# Designing a minibinder for a DUF4833 protein

The target is a DUF4833 domain-containing protein from unclassified Parabacteroides.

Target sequence: MIKNKISFRPFLSRQRLFVWLLSVLVFLPLNLKGQDNFYPTDNRLFHIERSKNKNLVCYDVRLTDGKFDTKNPLEVYWIDREKTPGKRKGLTAIQRRMAYGYKLITSDNESAEVTLTAYPGRVLTIRKEHDQYVCLIQINNRQAILQSLYVQANPNNSLQVEYVELHGKDRETGEQLTERVATND

Starting binder sequence: MTREEKEEEAIALLFILRNDKSLSKEDRKAIEDRVIELLKEIRKIMEEEGDDKYPMVFDFNVDN

Co-folded model of the target and the binder:
Amino acid sequence: MIKNKISFRPFLSRQRLFVWLLSVLVFLPLNLKGQDNFYPTDNRLFHIERSKNKNLVCYDVRLTDGKFDTKNPLEVYWIDREKTPGKRKGLTAIQRRMAYGYKLITSDNESAEVTLTAYPGRVLTIRKEHDQYVCLIQINNRQAILQSLYVQANPNNSLQVEYVELHGKDRETGEQLTERVATND
Amino acid sequence: MTREEKEEEAIALLFILRNDKSLSKEDRKAIEDRVIELLKEIRKIMEEEGDDKYPMVFDFNVDN
């Protein structure tokens, strides 16, 4: 009356291994493609898109000798998406000082608070979470992991920004958040 | 004027546009037109010098 338990164990073990391998294979391709897909690097925090062209301004955490750079925590550069797709280009003095640069407010060993020169009304916090650097910002009065900004220029005045749109993920719930901020306050 | 002098003038004018809330519509437009002129001149100098660090389109969506 106590027989045939042996025949079920080998099959169950192979089914669990097969399912585990399928789960790894399914997730690996998705992770390799990246959800941001705008020329990501391991250090990418967020990027800025603009209304008039496809080129990006990218913000990476700066590591110097493998350590968080407490004096210059961000690396900021263009990614060309038009003439030479994927090519990295530096900022001009005007761009750095008046638009896409940042001001360091405070820093410690593994974090910094900064503001963007052209949008000083929101504090950005760069810090390490779960072995990765992230940029934290308030979106809709919630703490979010910043993903991108979109800058809408006035179509009749290319020097005037009509609004900025913040895109991020609620840090606690993972909900996708979007906030539009008009610049004429 | 050198490229660097044009850049500093453009920066000073952009600072005024950002921070001087008392500008008339006419004065604001005149400053904006001067900034655009400077940005076009700077781009032309950069192209003549072969400076490829600068994107082809300027940072404030100035579309020539």

Every structure here, and every gain, loss or lack of change in binding, is a computed estimate rather than a measurement.

## Trial 1

Problem: How do the binder replacements I11→E (helix 1), E32→F (helix 2) and D59→Y (C-terminal loop) affect the starting design?

Solution: They are predicted to impair binding severely. Originally, I11 packs against target I94, R97 and M98, E32 hydrogen-bonds to target N157, and D59 grazes target R50 and Y100. The variant has no reliable pose, so its contacts are unknown, though a charge in a largely nonpolar patch may be costly. The parent, meaning the best design so far, changes only when a trial improves on it.

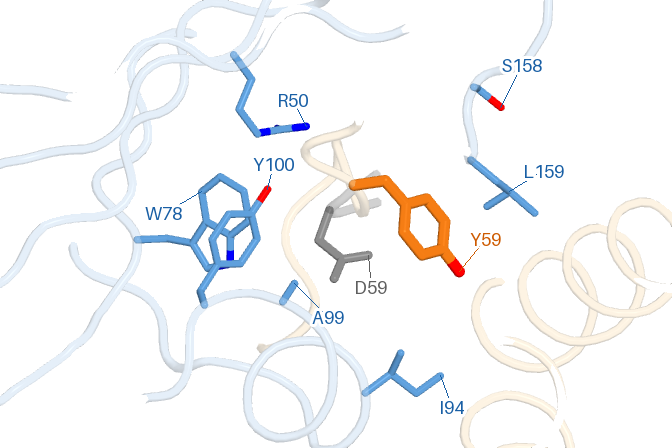
D59→Y near target R50, W78 and Y100, with the variant laid onto the parent's pose (old side chain gray, new orange, target residues blue). Throughout, dashed lines are the polar contacts of just the one model drawn; some don't hold up in repeat predictions, and the text doesn't count them.

## Trial 2

Problem: What happens with Y54→E and M56→N in the loop?

Solution: The pair is expected to enhance affinity and becomes the parent. Y54 only brushes the target, whereas E54 rests against target W78 and makes a backbone hydrogen bond to target Q95. N56 lightly touches that glutamine, where M56 had no lasting contact. Firmer anchoring of the loop probably helps, but neither replacement is tested alone.

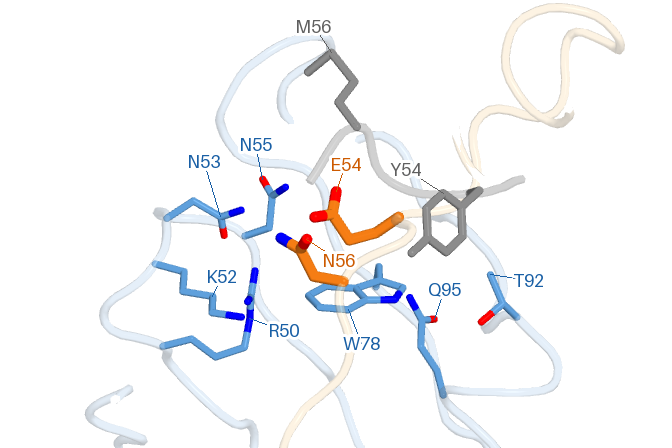
Y54→E and M56→N with target N55, W78 and Q95.

## Trial 3

Problem: How do the loop replacements E54→V and F58→D fare?

Solution: Together they are computed to be strongly unfavorable. V54 retains only a faint touch on target W78. Position 58 exchanges packing on target A99 for a backbone hydrogen bond to target R50. The binder shifts and loses packing on target L91, I94 and Y119, which may outweigh the new bond.

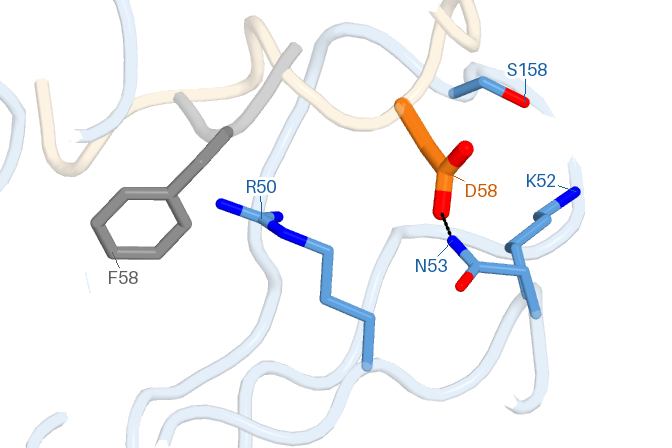
F58→D near target R50 and K52, with the parent laid onto the new pose.

## Trial 4

Problem: What follows from R43→M in helix 2 and F58→E in the loop?

Solution: Affinity is expected to fall. M43 removes a positive charge near target K83, and E58 forms a salt bridge with target R50. These apparent gains may not repay the lost packing of F58 on target A99 and of binder K53 on target L91.

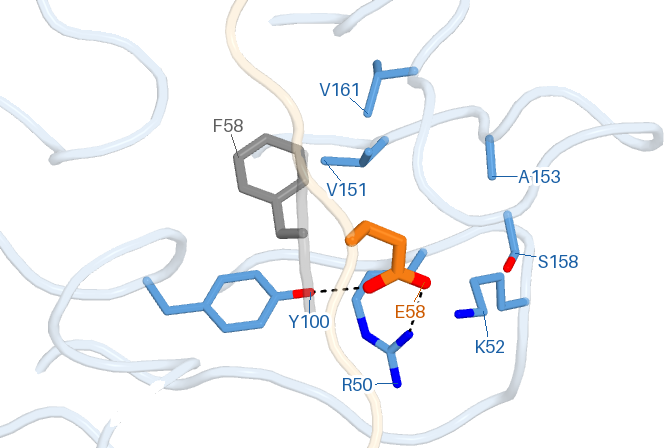
F58→E with target R50, K52 and Y100.

## Trial 5

Problem: What do P55→L, F58→D and N61→G do to the loop?

Solution: They are predicted to improve binding greatly, and this variant becomes the parent. L55 packs on target Q95, which proline only grazed. D58 gives up target A99 for a salt bridge and backbone hydrogen bond with target R50, while G61 lies lightly against target residues 158–161.

In the shifted pose, binder V57 packs on target S158 and L159, and binder D59 hydrogen-bonds to target Q95. Removing proline and adding glycine may free the loop to settle. D58 also appears in trial 3, so the combination seems to matter.

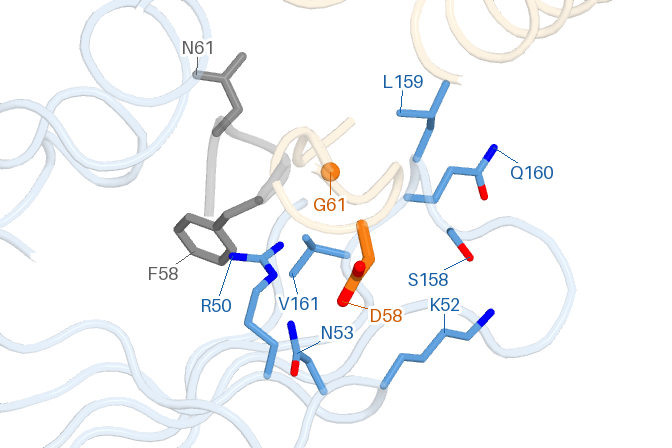
F58→D and N61→G near target R50, S158 and L159, with the previous parent laid onto the new pose.

## Trial 6

Problem: What is the effect of I11→L in helix 1 and E32→D in helix 2?

Solution: A large loss of affinity is expected. L11 still packs on target I94, R97 and M98, and D32 still reaches target N157 and L159, so the local contacts do not explain it. Elsewhere, binder V57 leaves target S158 and L159, suggesting that small changes in helix side chains can disturb the loop.

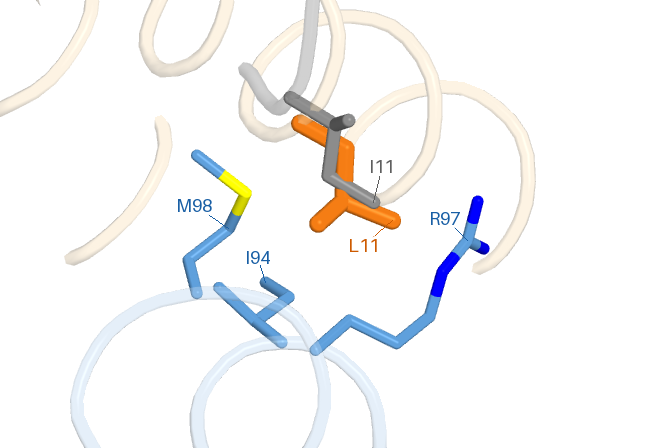
I11→L with target I94, R97 and M98.

## Trial 7

Problem: How does the binder respond to V35→F in helix 2 and F60→M in the loop?

Solution: The result is computed to be highly unfavorable. F35 packs on target L159 as valine does. F60 spans target I94, Q95, M98 and A99, but M60 loses the methionine and alanine. A flat ring may fill this surface better than a flexible chain, although the extra bulk at 35 could also matter.

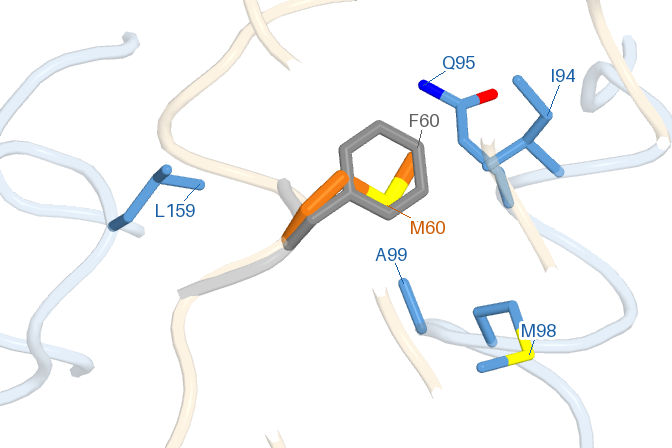
F60→M with target I94, Q95, M98 and A99.

## Trial 8

Problem: What comes of the loop replacements E54→W and F60→L?

Solution: Binding is predicted to be badly impaired. As the pose shifts, W54 abandons target N55, W78 and Q95 for target G90, L91 and T92, apparently displacing binder K53's side chain. L60 gains a backbone hydrogen bond to target R50, but of phenylalanine's packing partners it keeps only target I94.

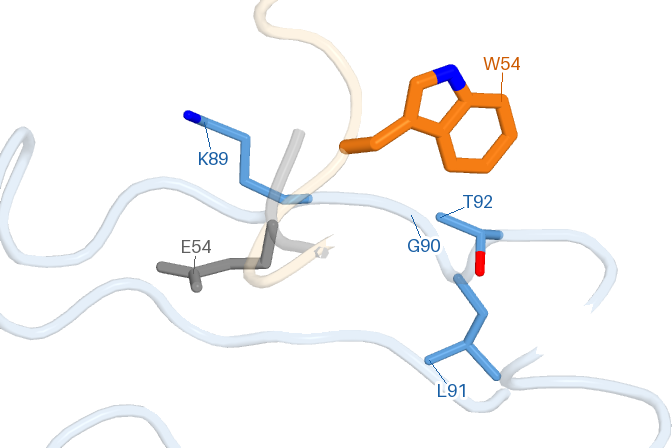
E54→W near target G90, L91 and T92, with the parent laid onto the new pose.

## Trial 9

Problem: How do E54→V and D58→W in the loop compare with the parent?

Solution: They are expected to reduce affinity sharply. V54 loses the hydrogen bonds to target N55 and Q95, and W58 leaves target R50 to skim target S158. Binder D59 takes over the salt bridge, but the pose moves and binder L55 and D59 lose their grip on target Q95. The bulky indole may not fit the parent's loop arrangement.

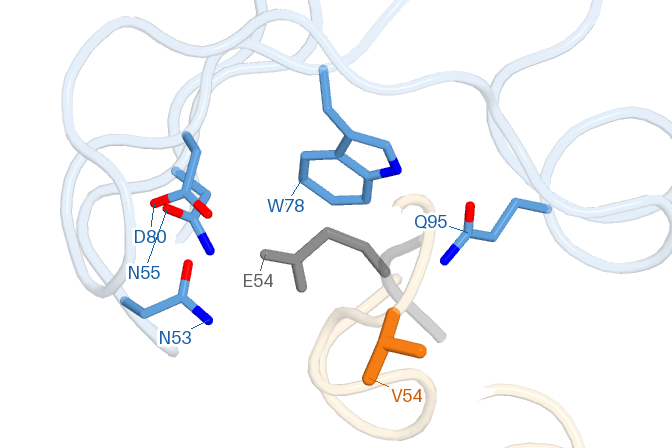
E54→V with target N55, W78 and Q95.

## Trial 10

Problem: What results from I11→Y in helix 1 and V62→S in the loop?

Solution: This pair is computed to be unfavorable. Y11 keeps target R97 and M98 but loses I94, perhaps because a ring fits there less snugly than isoleucine. S62 packs on target A118, where V62 only brushed target L159 and V161, but this brings no net gain.

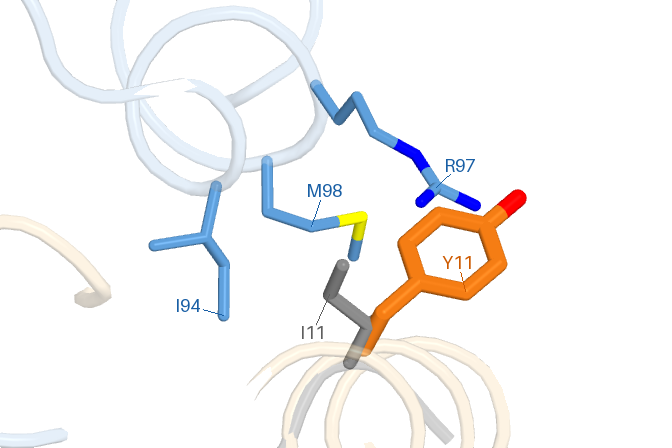
I11→Y with target I94, R97 and M98.

## Trial 11

Problem: What happens with E8→D in helix 1, L39→K in helix 2 and V57→L in the loop?

Solution: The set is predicted to impair binding greatly. The binder adopts a different pose, with D8 pairing with target R50 instead of R97. K39 loses leucine's light touch on target I94, and L57 loses valine's packing on target S158 and L159. The rearrangement obscures which replacement is responsible.

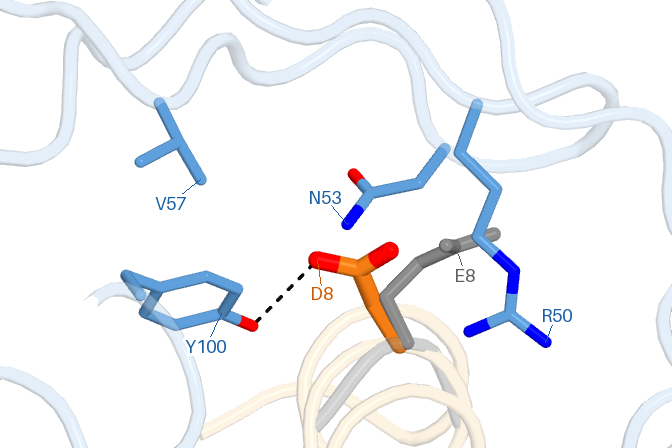
E8→D near target R50 and Y100, with the parent laid onto the new pose.

## Trial 12

Problem: What do the loop replacements D59→E and G61→L do?

Solution: Affinity is expected to drop steeply. D59 hydrogen-bonds to target Q95 and Y100, whereas the longer E59 merely grazes target N53. L61 only brushes target S158, and the shifted binder loses D58's backbone bond to target R50. The loop may have little room for larger side chains here.

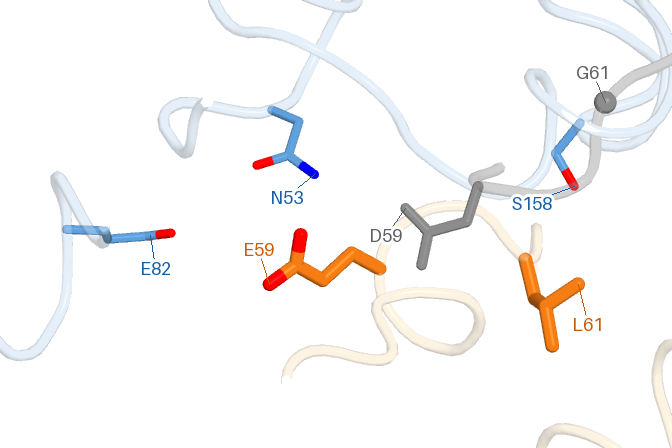
D59→E and G61→L near target N53, E82 and S158, with the parent laid onto the new pose.

## Trial 13

Problem: How do E54→R, D59→L and F60→V in the loop fare?

Solution: They are computed to be very unfavorable. R54 keeps target W78 and Q95 but brings a positive charge near target R50. L59 cannot make aspartate's side-chain hydrogen bonds, and V60 moves from the target's 94–99 helix to its A118, Y119 and V164. Several anchors change together as the pose shifts.

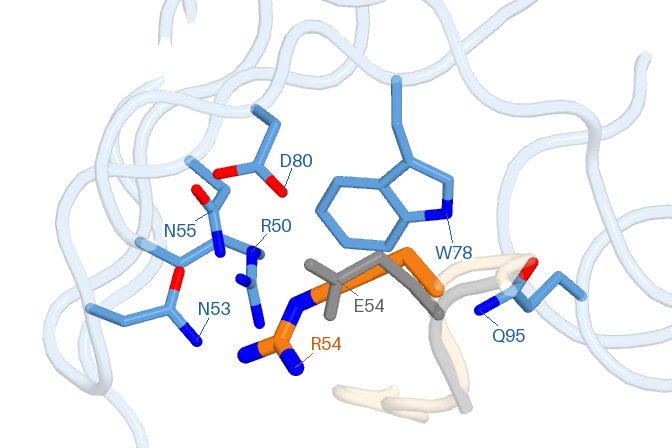
E54→R with target R50, W78 and D80.

## Trial 14

Problem: What is the effect of K53→Q, E54→V and D58→S in the loop?

Solution: Binding is predicted to be essentially unchanged, and the parent stays. Q53 hydrogen-bonds to the backbone of target G90 and L91, where lysine packs. V54 keeps target W78 and the backbone bond to target Q95, while removing a negative charge near target D80. S58 loses the salt bridge but retains the backbone bond to target R50. Unlike in trials 3 and 9, V54 stays seated, suggesting that backbone placement matters more than these charges.

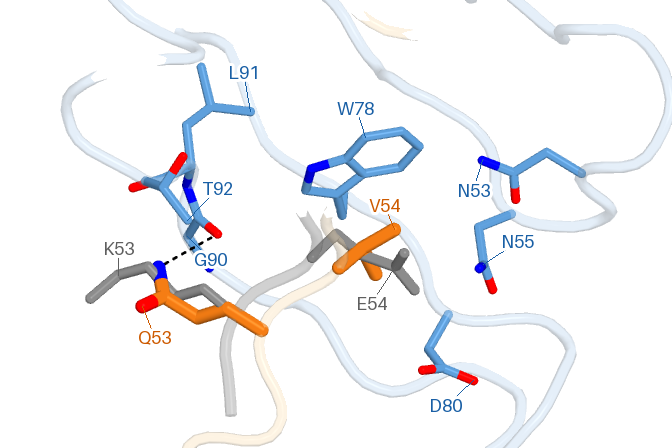
E54→V and K53→Q with target W78, G90 and L91.

## Trial 15

Problem: What follows from E32→T and M46→Q in helix 2, with D63→Y in the loop?

Solution: The combination is expected to reduce affinity. T32 loses the hydrogen bond to target N157, while Q46, like methionine, hardly reaches target T92. Y63 leaves target T183, hydrogen-bonds to target R50 and packs among target Y119, V151 and V164. That extensive contact may be offset by the loss at position 32.

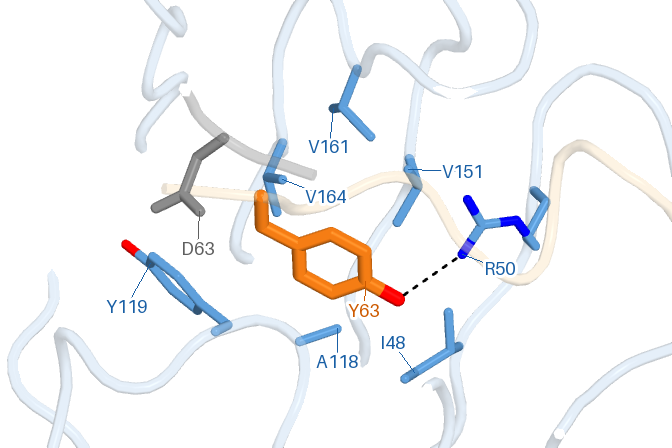
D63→Y near target R50, Y119 and V164, with the parent laid onto the new pose.

## Trial 16

Problem: How does the loop respond to L55→G, D58→F and G61→Y?

Solution: The change is computed to be strongly unfavorable. G55 has no side chain to pack on target Q95, F58 gives up the bonds to target R50, and Y61 makes only glancing contacts, including target M98. The rings appear to add bulk without finding a pocket.

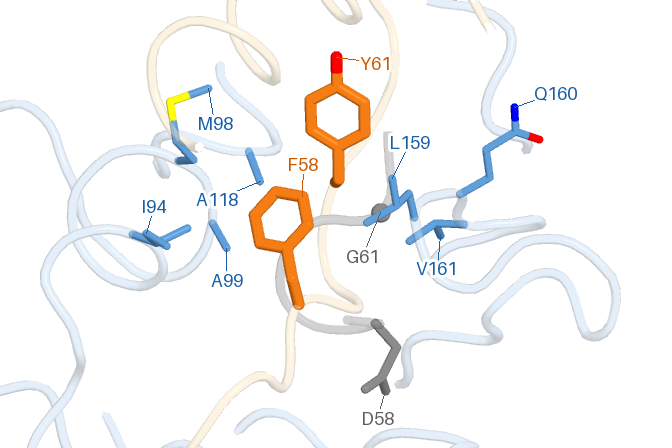
G61→Y and D58→F with target M98, L159 and V161.

## Trial 17

Problem: What comes of E7→L and E8→R in helix 1, with K53→R in the loop?

Solution: These replacements are predicted to impair binding. L7 packs more fully on target I94, but R8 loses glutamate's salt bridge with target R97. R53 hydrogen-bonds to the backbone of target L91 while approaching target R96, also positive. Poorer charge matching is a plausible cause.

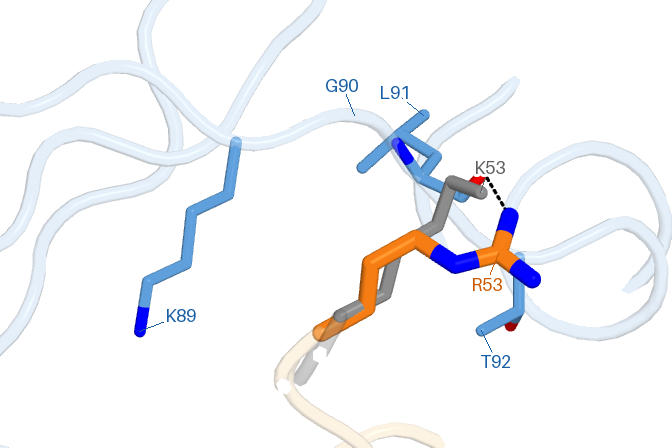
K53→R with target G90, L91 and T92.

## The final design

The best design comes from trial 5. It carries Y54→E, P55→L, M56→N, F58→D and N61→G, has a confidently modelled interface, and is predicted to bind far better than the start.

Final binder sequence: MTREEKEEEAIALLFILRNDKSLSKEDRKAIEDRVIELLKEIRKIMEEEGDDKELNVDDFGVDN

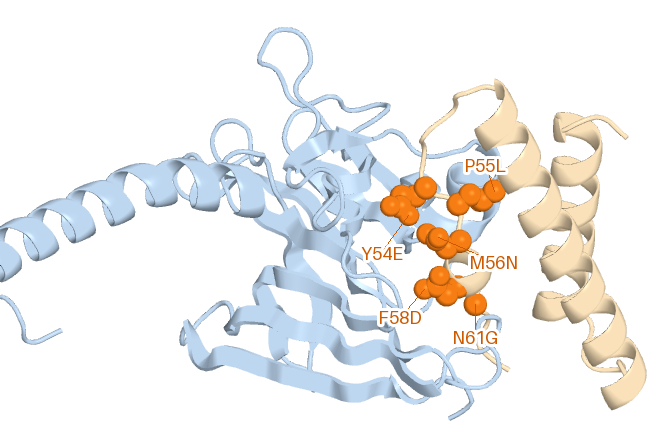
The final complex, with the target pale blue, the binder pale orange and the changed side chains as orange spheres.

## What this target wants

The predictions favor nonpolar packing on target I94 and M98, supplied by binder I11, L14 and the ring of F60, and on target L159, supplied by binder V35, I36 and V57. Around these, they favor glutamates at binder positions 8 and 32 to reach target R97 and N157.

In the loop, they favor L55 against target Q95, a short D59 bonding to target Q95 and Y100, and glycine at 61. Binder positions 54 and 58 seem to need their backbone bonds to target Q95 and R50 more than their charges: glutamate and aspartate serve, as do valine and serine alongside Q53.

Because replacements come in groups, these preferences are inferences. In the final loop arrangement, the predictions argue against bulky residues at 54, 58 and 61, losing the ring at 60, adding positive charge near the target's arginines, and assuming that conservative replacements are harmless.